Scientist: The target is a pentapeptide repeat-containing protein from Burkholderiales.

Target sequence: MSSQLIILAHDMWRKGAGGAPAGLVGQADSFAYAGLDLDLAQFAGSAFAGTSFAATSFKQAGWSACQFTGCNFTQCDFSGISVTGCTFVNCSFSESQFNAARLSGSTFTGCTWTGLSFDGGSWSQVDVLDCRGHRVTASNLRGQQVNFTGSHFEELEFSNAVINS

Starting minibinder: DIEAEIRKEDLSDEELERLKKAMKRDREAMERLVERAFKKLGLGDPSPKSIRYLVDLLLAMMDDSPEGIANVREFARVIREALAD

The predicted pose of the binder on its target:
Amino acid sequence: MSSQLIILAHDMWRKGAGGAPAGLVGQADSFAYAGLDLDLAQFAGSAFAGTSFAATSFKQAGWSACQFTGCNFTQCDFSGISVTGCTFVNCSFSESQFNAARLSGSTFTGCTWTGLSFDGGSWSQVDVLDCRGHRVTASNLRGQQVNFTGSHFEELEFSNAVINS
Amino acid sequence: DIEAEIRKEDLSDEELERLKKAMKRDREAMERLVERAFKKLGLGDPSPKSIRYLVDLLLAMMDDSPEGIANVREFARVIREALAD
Repeated sequence: MSSQLIILAHDMWRKGAGGAPAGLVGQADSFAYAGLDLDLAQFAGSAFAGTSFAATSFKQAGWSACQFTGCNFTQCDFSGISVTGCTFVNCSFSESQFNAARLSGSTFTGCTWTGLSFDGGSWSQVDVLDCRGHRVTASNLRGQQVNFTGSHFEELEFSNAVINS
Repeated sequence: DIEAEIRKEDLSDEELERLKKAMKRDREAMERLVERAFKKLGLGDPSPKSIRYLVDLLLAMMDDSPEGIANVREFARVIREALAD
């Protein structure tokens, strides 16, 4: 099964150009996507290596048990996304928003976060290890068991956040 | 011939650049190829308008950047696997 065509079919579905909603299970991907509407997309048990998404929407999407290695996400909208049991290794996230995102049981290792917002988010058992961040904001973020070991952030601005209380 | 180039494995960067140009030049061949792949994979029988949309989207992601060239390689692999007998 081809992950690329499944993902593009989802975009078609969202845009009224035919297609079908995507459910990726156990797929491998390394394509560079741009300008897609992947709202509501479900990725499960899949591996993304060197994949990139630019100017792409993932509102209310669901990612579970996925592995992302060396991936890039630029100008993406992750509002309301649910990320469970996922790992991100050496990934870059830039100029993106995770407003109202739910992150659980997930790990970011060696990632770069630039120009991100996490307003209204909920994090549970989230490891952010050896990451670097710049211009990262969050308002009303709630988190339990959140670990930032080895991470270094500049221009970090949290307001009304309750983390590890 | 776009399909003939796609069936080759281990394309060089020069071959990928030529393939990219051929795909952009002969859009009707791309449309037929993508339509066949969709049907072979059981993804439906998309309208001609839907196929044109897909081809436009694919070609836009195959720009002159290193990522765009890598997309040509990955597209060729996907099509090769989808059309394998």

Colleague: All structures and binding effects here are computed, and only experiments could confirm them.

Scientist: Trial 1 changes the binder's F to L at position 38, L to I at 43 and N to Q at 71. What happens?

Colleague: F38 in helix 3 touches target L5, A9 and M12, and loop residue L43 also meets L5. N71 in helix 5 lies against target F31 and A32, hydrogen-bonding to the A32 backbone. Predicted binding is reduced, and no reliable pose emerges. These substitutions are conservative, so exact shape may matter, but none can be blamed individually.

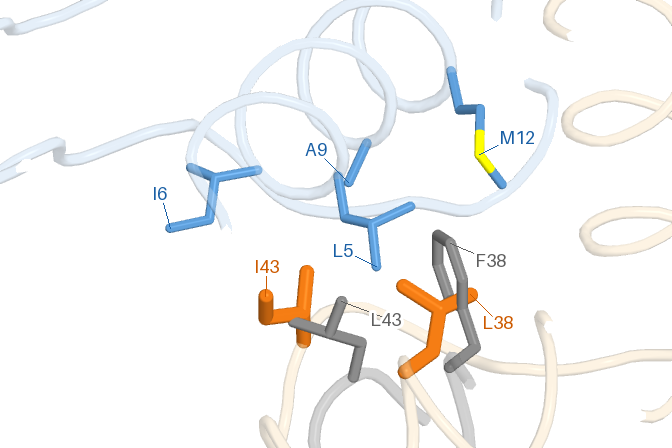
L to I at 43 and F to L at 38 near target L5, A9 and M12, with old side chains gray, new ones orange and target residues blue. Only one of the repeated predictions is pictured each time, with dashes for its possible hydrogen bonds; the discussion ignores those that don't recur across predictions.

Scientist: What about trial 2, with F to E at position 38, S to A at 50 and Y to K at 53?

Colleague: Besides F38's nonpolar contacts, this involves helix 4. S50 hydrogen-bonds to the backbone of target A17, while Y53 hydrogen-bonds to target D11 and K15 and touches M12, K15 and A17. The modelled interaction gets weaker, leaving the binder's placement uncertain. Lost hydrogen bonds and a charge facing nonpolar residues could both contribute.

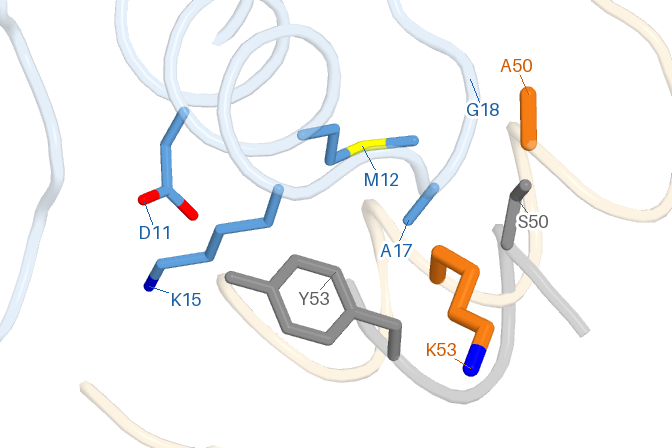
Y to K at 53 and S to A at 50, with target D11, M12, K15 and A17.

Scientist: Trial 3 has L to R at position 41, Y to L at 53 and L to M at 54.

Colleague: L41 in helix 3 touches target L5, Y53 bonds to target D11 and K15, and neighbouring L54 meets target L8 and M12. The variant comes out behind in the prediction. Its contacts are unresolved, though leucine cannot supply tyrosine's hydroxyl, and arginine may suit L5 poorly.

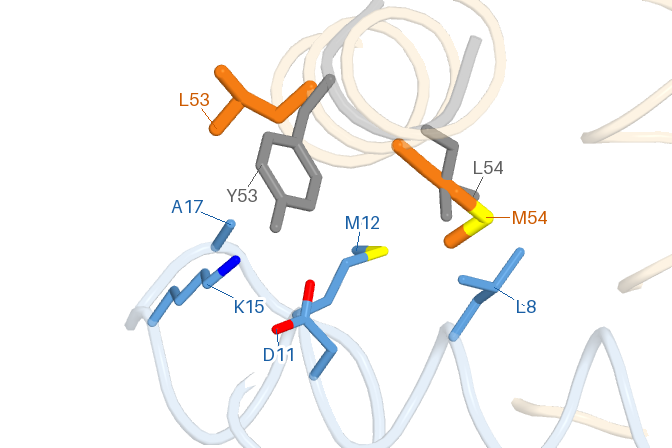
Y to L at 53 and L to M at 54, with target L8, D11, M12 and K15.

Scientist: And trial 4, L to E at position 57?

Colleague: L57 in helix 4 rests against target L8 and L36. Predicted binding is reduced, without a dependable pose. Burying a carboxylate against leucines would probably be costly.

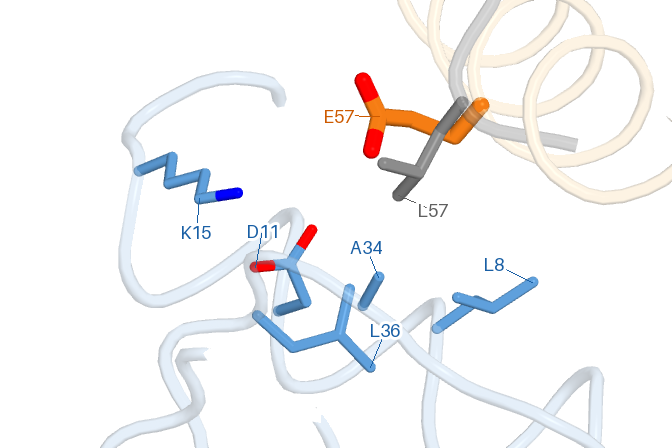
L to E at 57, with target L8, D11, K15 and L36.

Scientist: Trial 5 is N to Y at position 71.

Colleague: That replaces the amide that sits by target F31 and bonds to A32. The modelled interaction gets weaker, and the arrangement is unclear. A bulky ring probably cannot reproduce asparagine's close fit to the backbone.

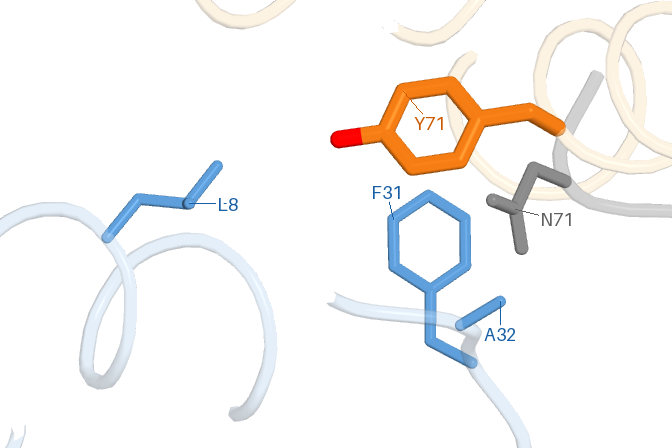
N to Y at 71, with target L8, F31 and A32.

Scientist: How does trial 6 fare, with L to I at position 57, E to K at 74 and F to W at 75?

Colleague: L57 contacts target L8 and L36. In helix 5, E74 leans on target F31, which F75 only grazes. This combination falls behind in the prediction, with no trustworthy pose. Altered branching, reversed charge or added bulk might each be responsible.

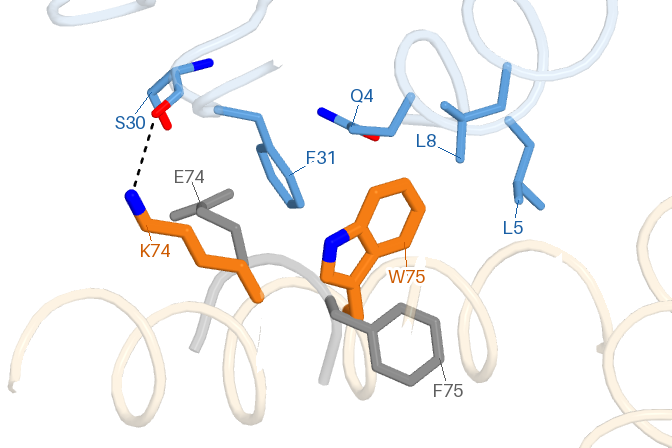
F to W at 75 and E to K at 74, with target Q4, L5, L8 and F31.

Scientist: Trial 7 is L to F at position 41.

Colleague: The leucine touches only target L5. Predicted binding is improved, and this becomes the running best. F41 keeps that contact and also reaches target M1 and S2. The broader ring seems to cover more of the target's N-terminal surface while staying nonpolar.

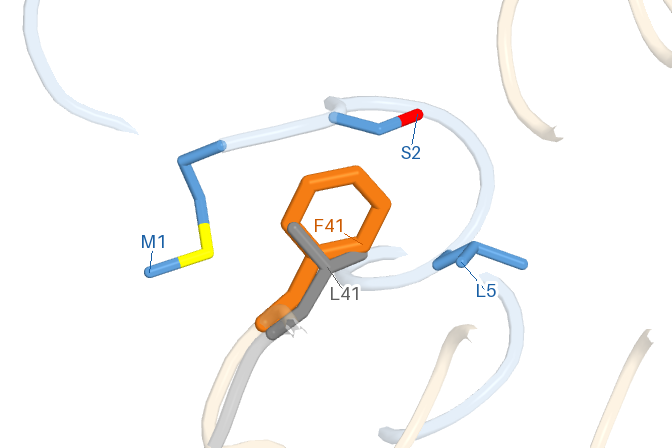
L to F at 41, with target M1, S2 and L5.

Scientist: With F41 retained, trial 8 adds A to G at position 37 and L to F at both 57 and 58.

Colleague: A37 in helix 3 brushes target L5. In helix 4, L57 now meets target L36, and L58 meets target L8. The modelled interaction gets much weaker, and no clear pose remains. The rings may crowd the interface, or glycine may loosen its helix.

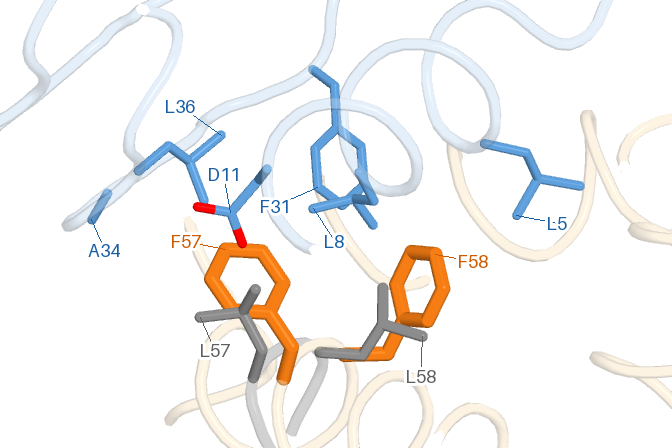
L to F at 57 and 58, with target L5, L8, F31 and L36.

Scientist: What does N to V at position 71 do in trial 9?

Colleague: N71 still touches target F31 and bonds to the A32 backbone. The variant comes out far behind in the prediction and cannot be placed reliably. Valine's side chain cannot hydrogen-bond, so, as with tyrosine, losing the compact amide is the likely problem.

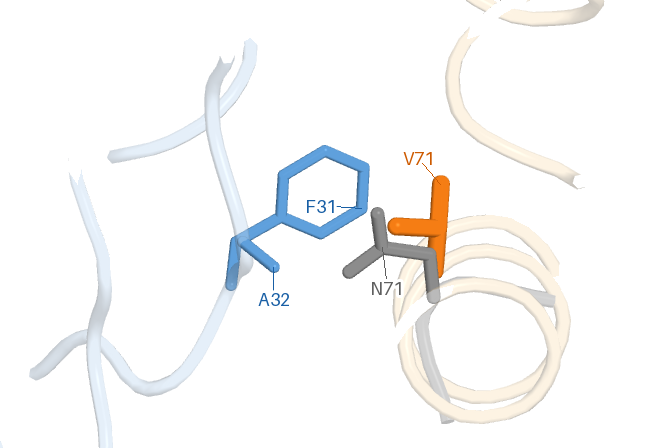
N to V at 71, overlaid on the earlier design's pose, with target F31 and A32.

Scientist: Trial 10 is M to F at position 30.

Colleague: M30 in helix 3 has no consistent contact with the target. Predicted binding is greatly improved, giving a new running best. F30 has no such contact either, but binder F75 now meets target L5 while F38 lets go of it. The ring may adjust how the binder's helices fit together, although the contacts do not explain so large a gain.

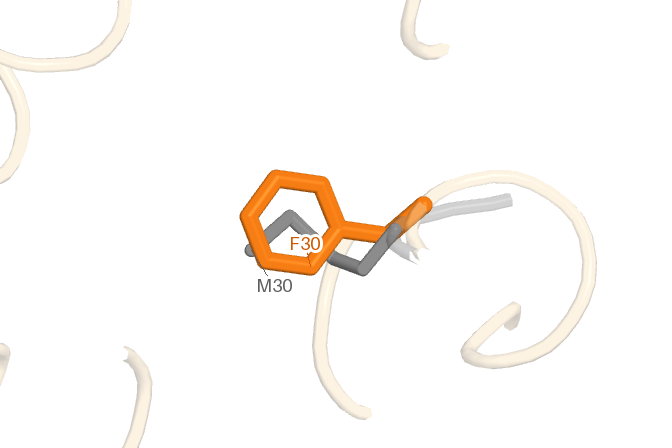
M to F at 30, with no target residue near enough to show.

Scientist: Keeping F30 and F41, trial 11 makes E to L at position 9.

Colleague: E9 lies in a loop and makes no lasting target contact. Predicted binding is essentially unchanged, so the substitution is not kept. Leucine does not engage the target either, which may be why.

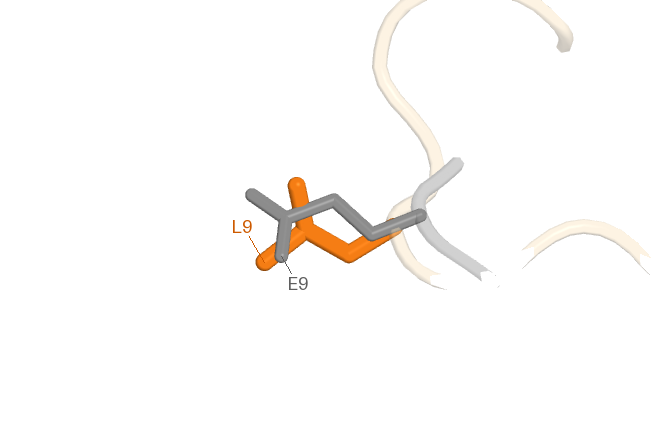
E to L at 9, with no target residue close enough to draw.

Scientist: Trial 12 repeats N to V at position 71, now with F30 present.

Colleague: N71 has the same contacts with target F31 and A32. The modelled interaction again gets much weaker, with no settled pose. F30 apparently cannot make up for the missing amide.

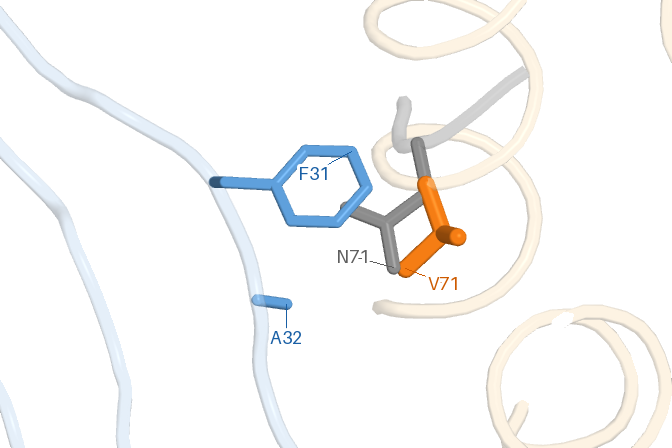
N to V at 71, with target F31 and A32.

Scientist: And trial 13, with Y to N at position 53, L to I at 58 and M to K at 61?

Colleague: All sit in helix 4. Y53 bonds to target D11 and K15, L58 touches target L8, and M61 nestles against target L8, F31 and Y33. Predicted binding is sharply reduced, and the new contacts are uncertain. Removing the tyrosine and placing a charge in a hydrophobic patch are both plausible causes.

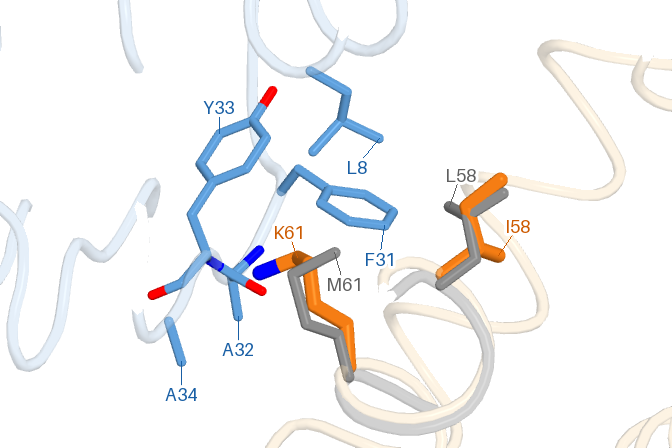
M to K at 61 and L to I at 58, overlaid on the earlier design's pose, with target L8, F31 and Y33.

Scientist: Trial 14 is Y to A at position 53 alone.

Colleague: Along with its hydrogen bonds, Y53 covers target M12, K15 and A17. This variant lands far behind in the prediction. A53 holds no steady contact, binder L57 and M61 lose target L8, and F41 loses target S2. Binder F38, L43 and S50 gain contacts with target L5, M1 and A17, respectively. The tyrosine thus seems to anchor helix 4, though the roles of ring and hydroxyl are not separated.

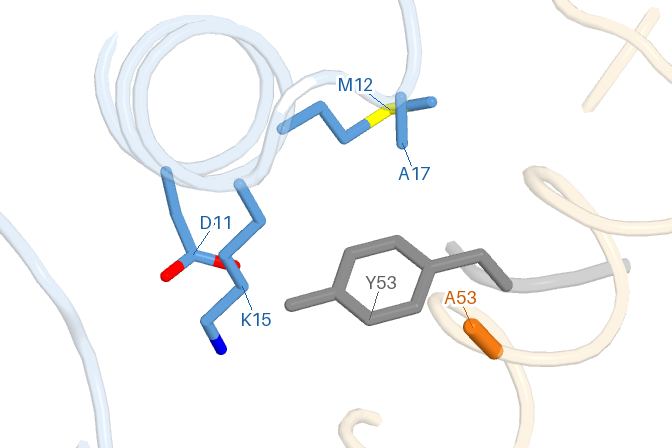
Y to A at 53, with target D11, M12, K15 and A17.

Scientist: Trial 15 combines E to L at position 9, P to D at 46 and R to H at 77.

Colleague: Loop residues E9 and P46 have no stable target contact, and R77 in helix 5 just skims target Q4. The modelled interaction gets stronger, and all three are kept. None of the new residues steadily touches the target. However, binder L43 gains target I6, and binder D45 meets target G18 and forms a backbone-to-backbone hydrogen bond with G19. Y53 stops resting against target K15 but keeps that hydrogen bond. Replacing proline may let the loop settle closer, but that substitution is never isolated.

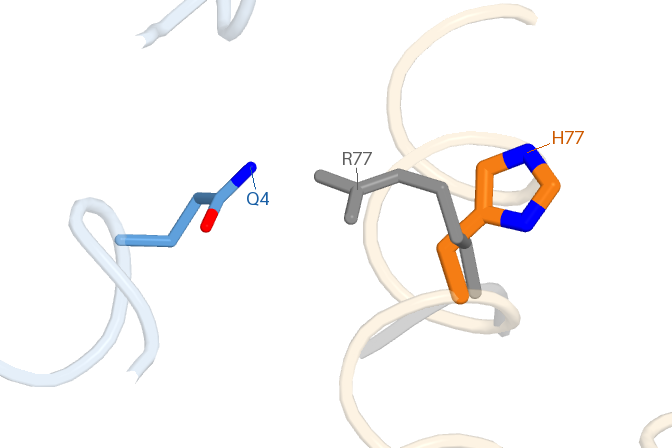
R to H at 77, with target Q4.

Scientist: Which design is best overall?

Colleague: The one from trial 15, which carries L9, F30, F41, D46 and H77 and comes out far ahead of the start in the prediction.

Its sequence: DIEAEIRKLDLSDEELERLKKAMKRDREAFERLVERAFKKFGLGDDSPKSIRYLVDLLLAMMDDSPEGIANVREFAHVIREALAD

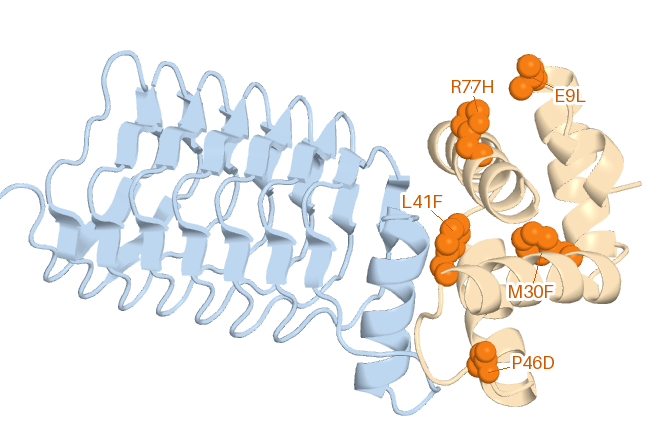
The final complex, with the target pale blue, the binder pale orange and side chains that differ from the start as orange spheres.

Scientist: What does this target want from a binder?

Colleague: The predictions favor nonpolar side chains along the target helix bearing L5, L8, A9 and M12. Binder F38, F41, L43, L54, L57, L58, F75 and V78 supply them, and M61 extends the patch to target F31 and Y33. The best-supported anchors are tyrosine at 53, bonding to target D11 and K15, and asparagine at 71, bonding to the backbone of target A32. Binder S50 and D45 also hold the target's A17 to G19 loop, though neither is tested alone. Phenylalanine is favored at 41, where it reaches the target's N terminus, and at 30, where it probably acts indirectly.

The predictions argue against alanine at 53, valine or tyrosine at 71, and glutamate at 57. New charges at 38, 41 or 61 and larger rings at 57, 58 or 75 also look unfavorable, but that evidence comes only from combined substitutions.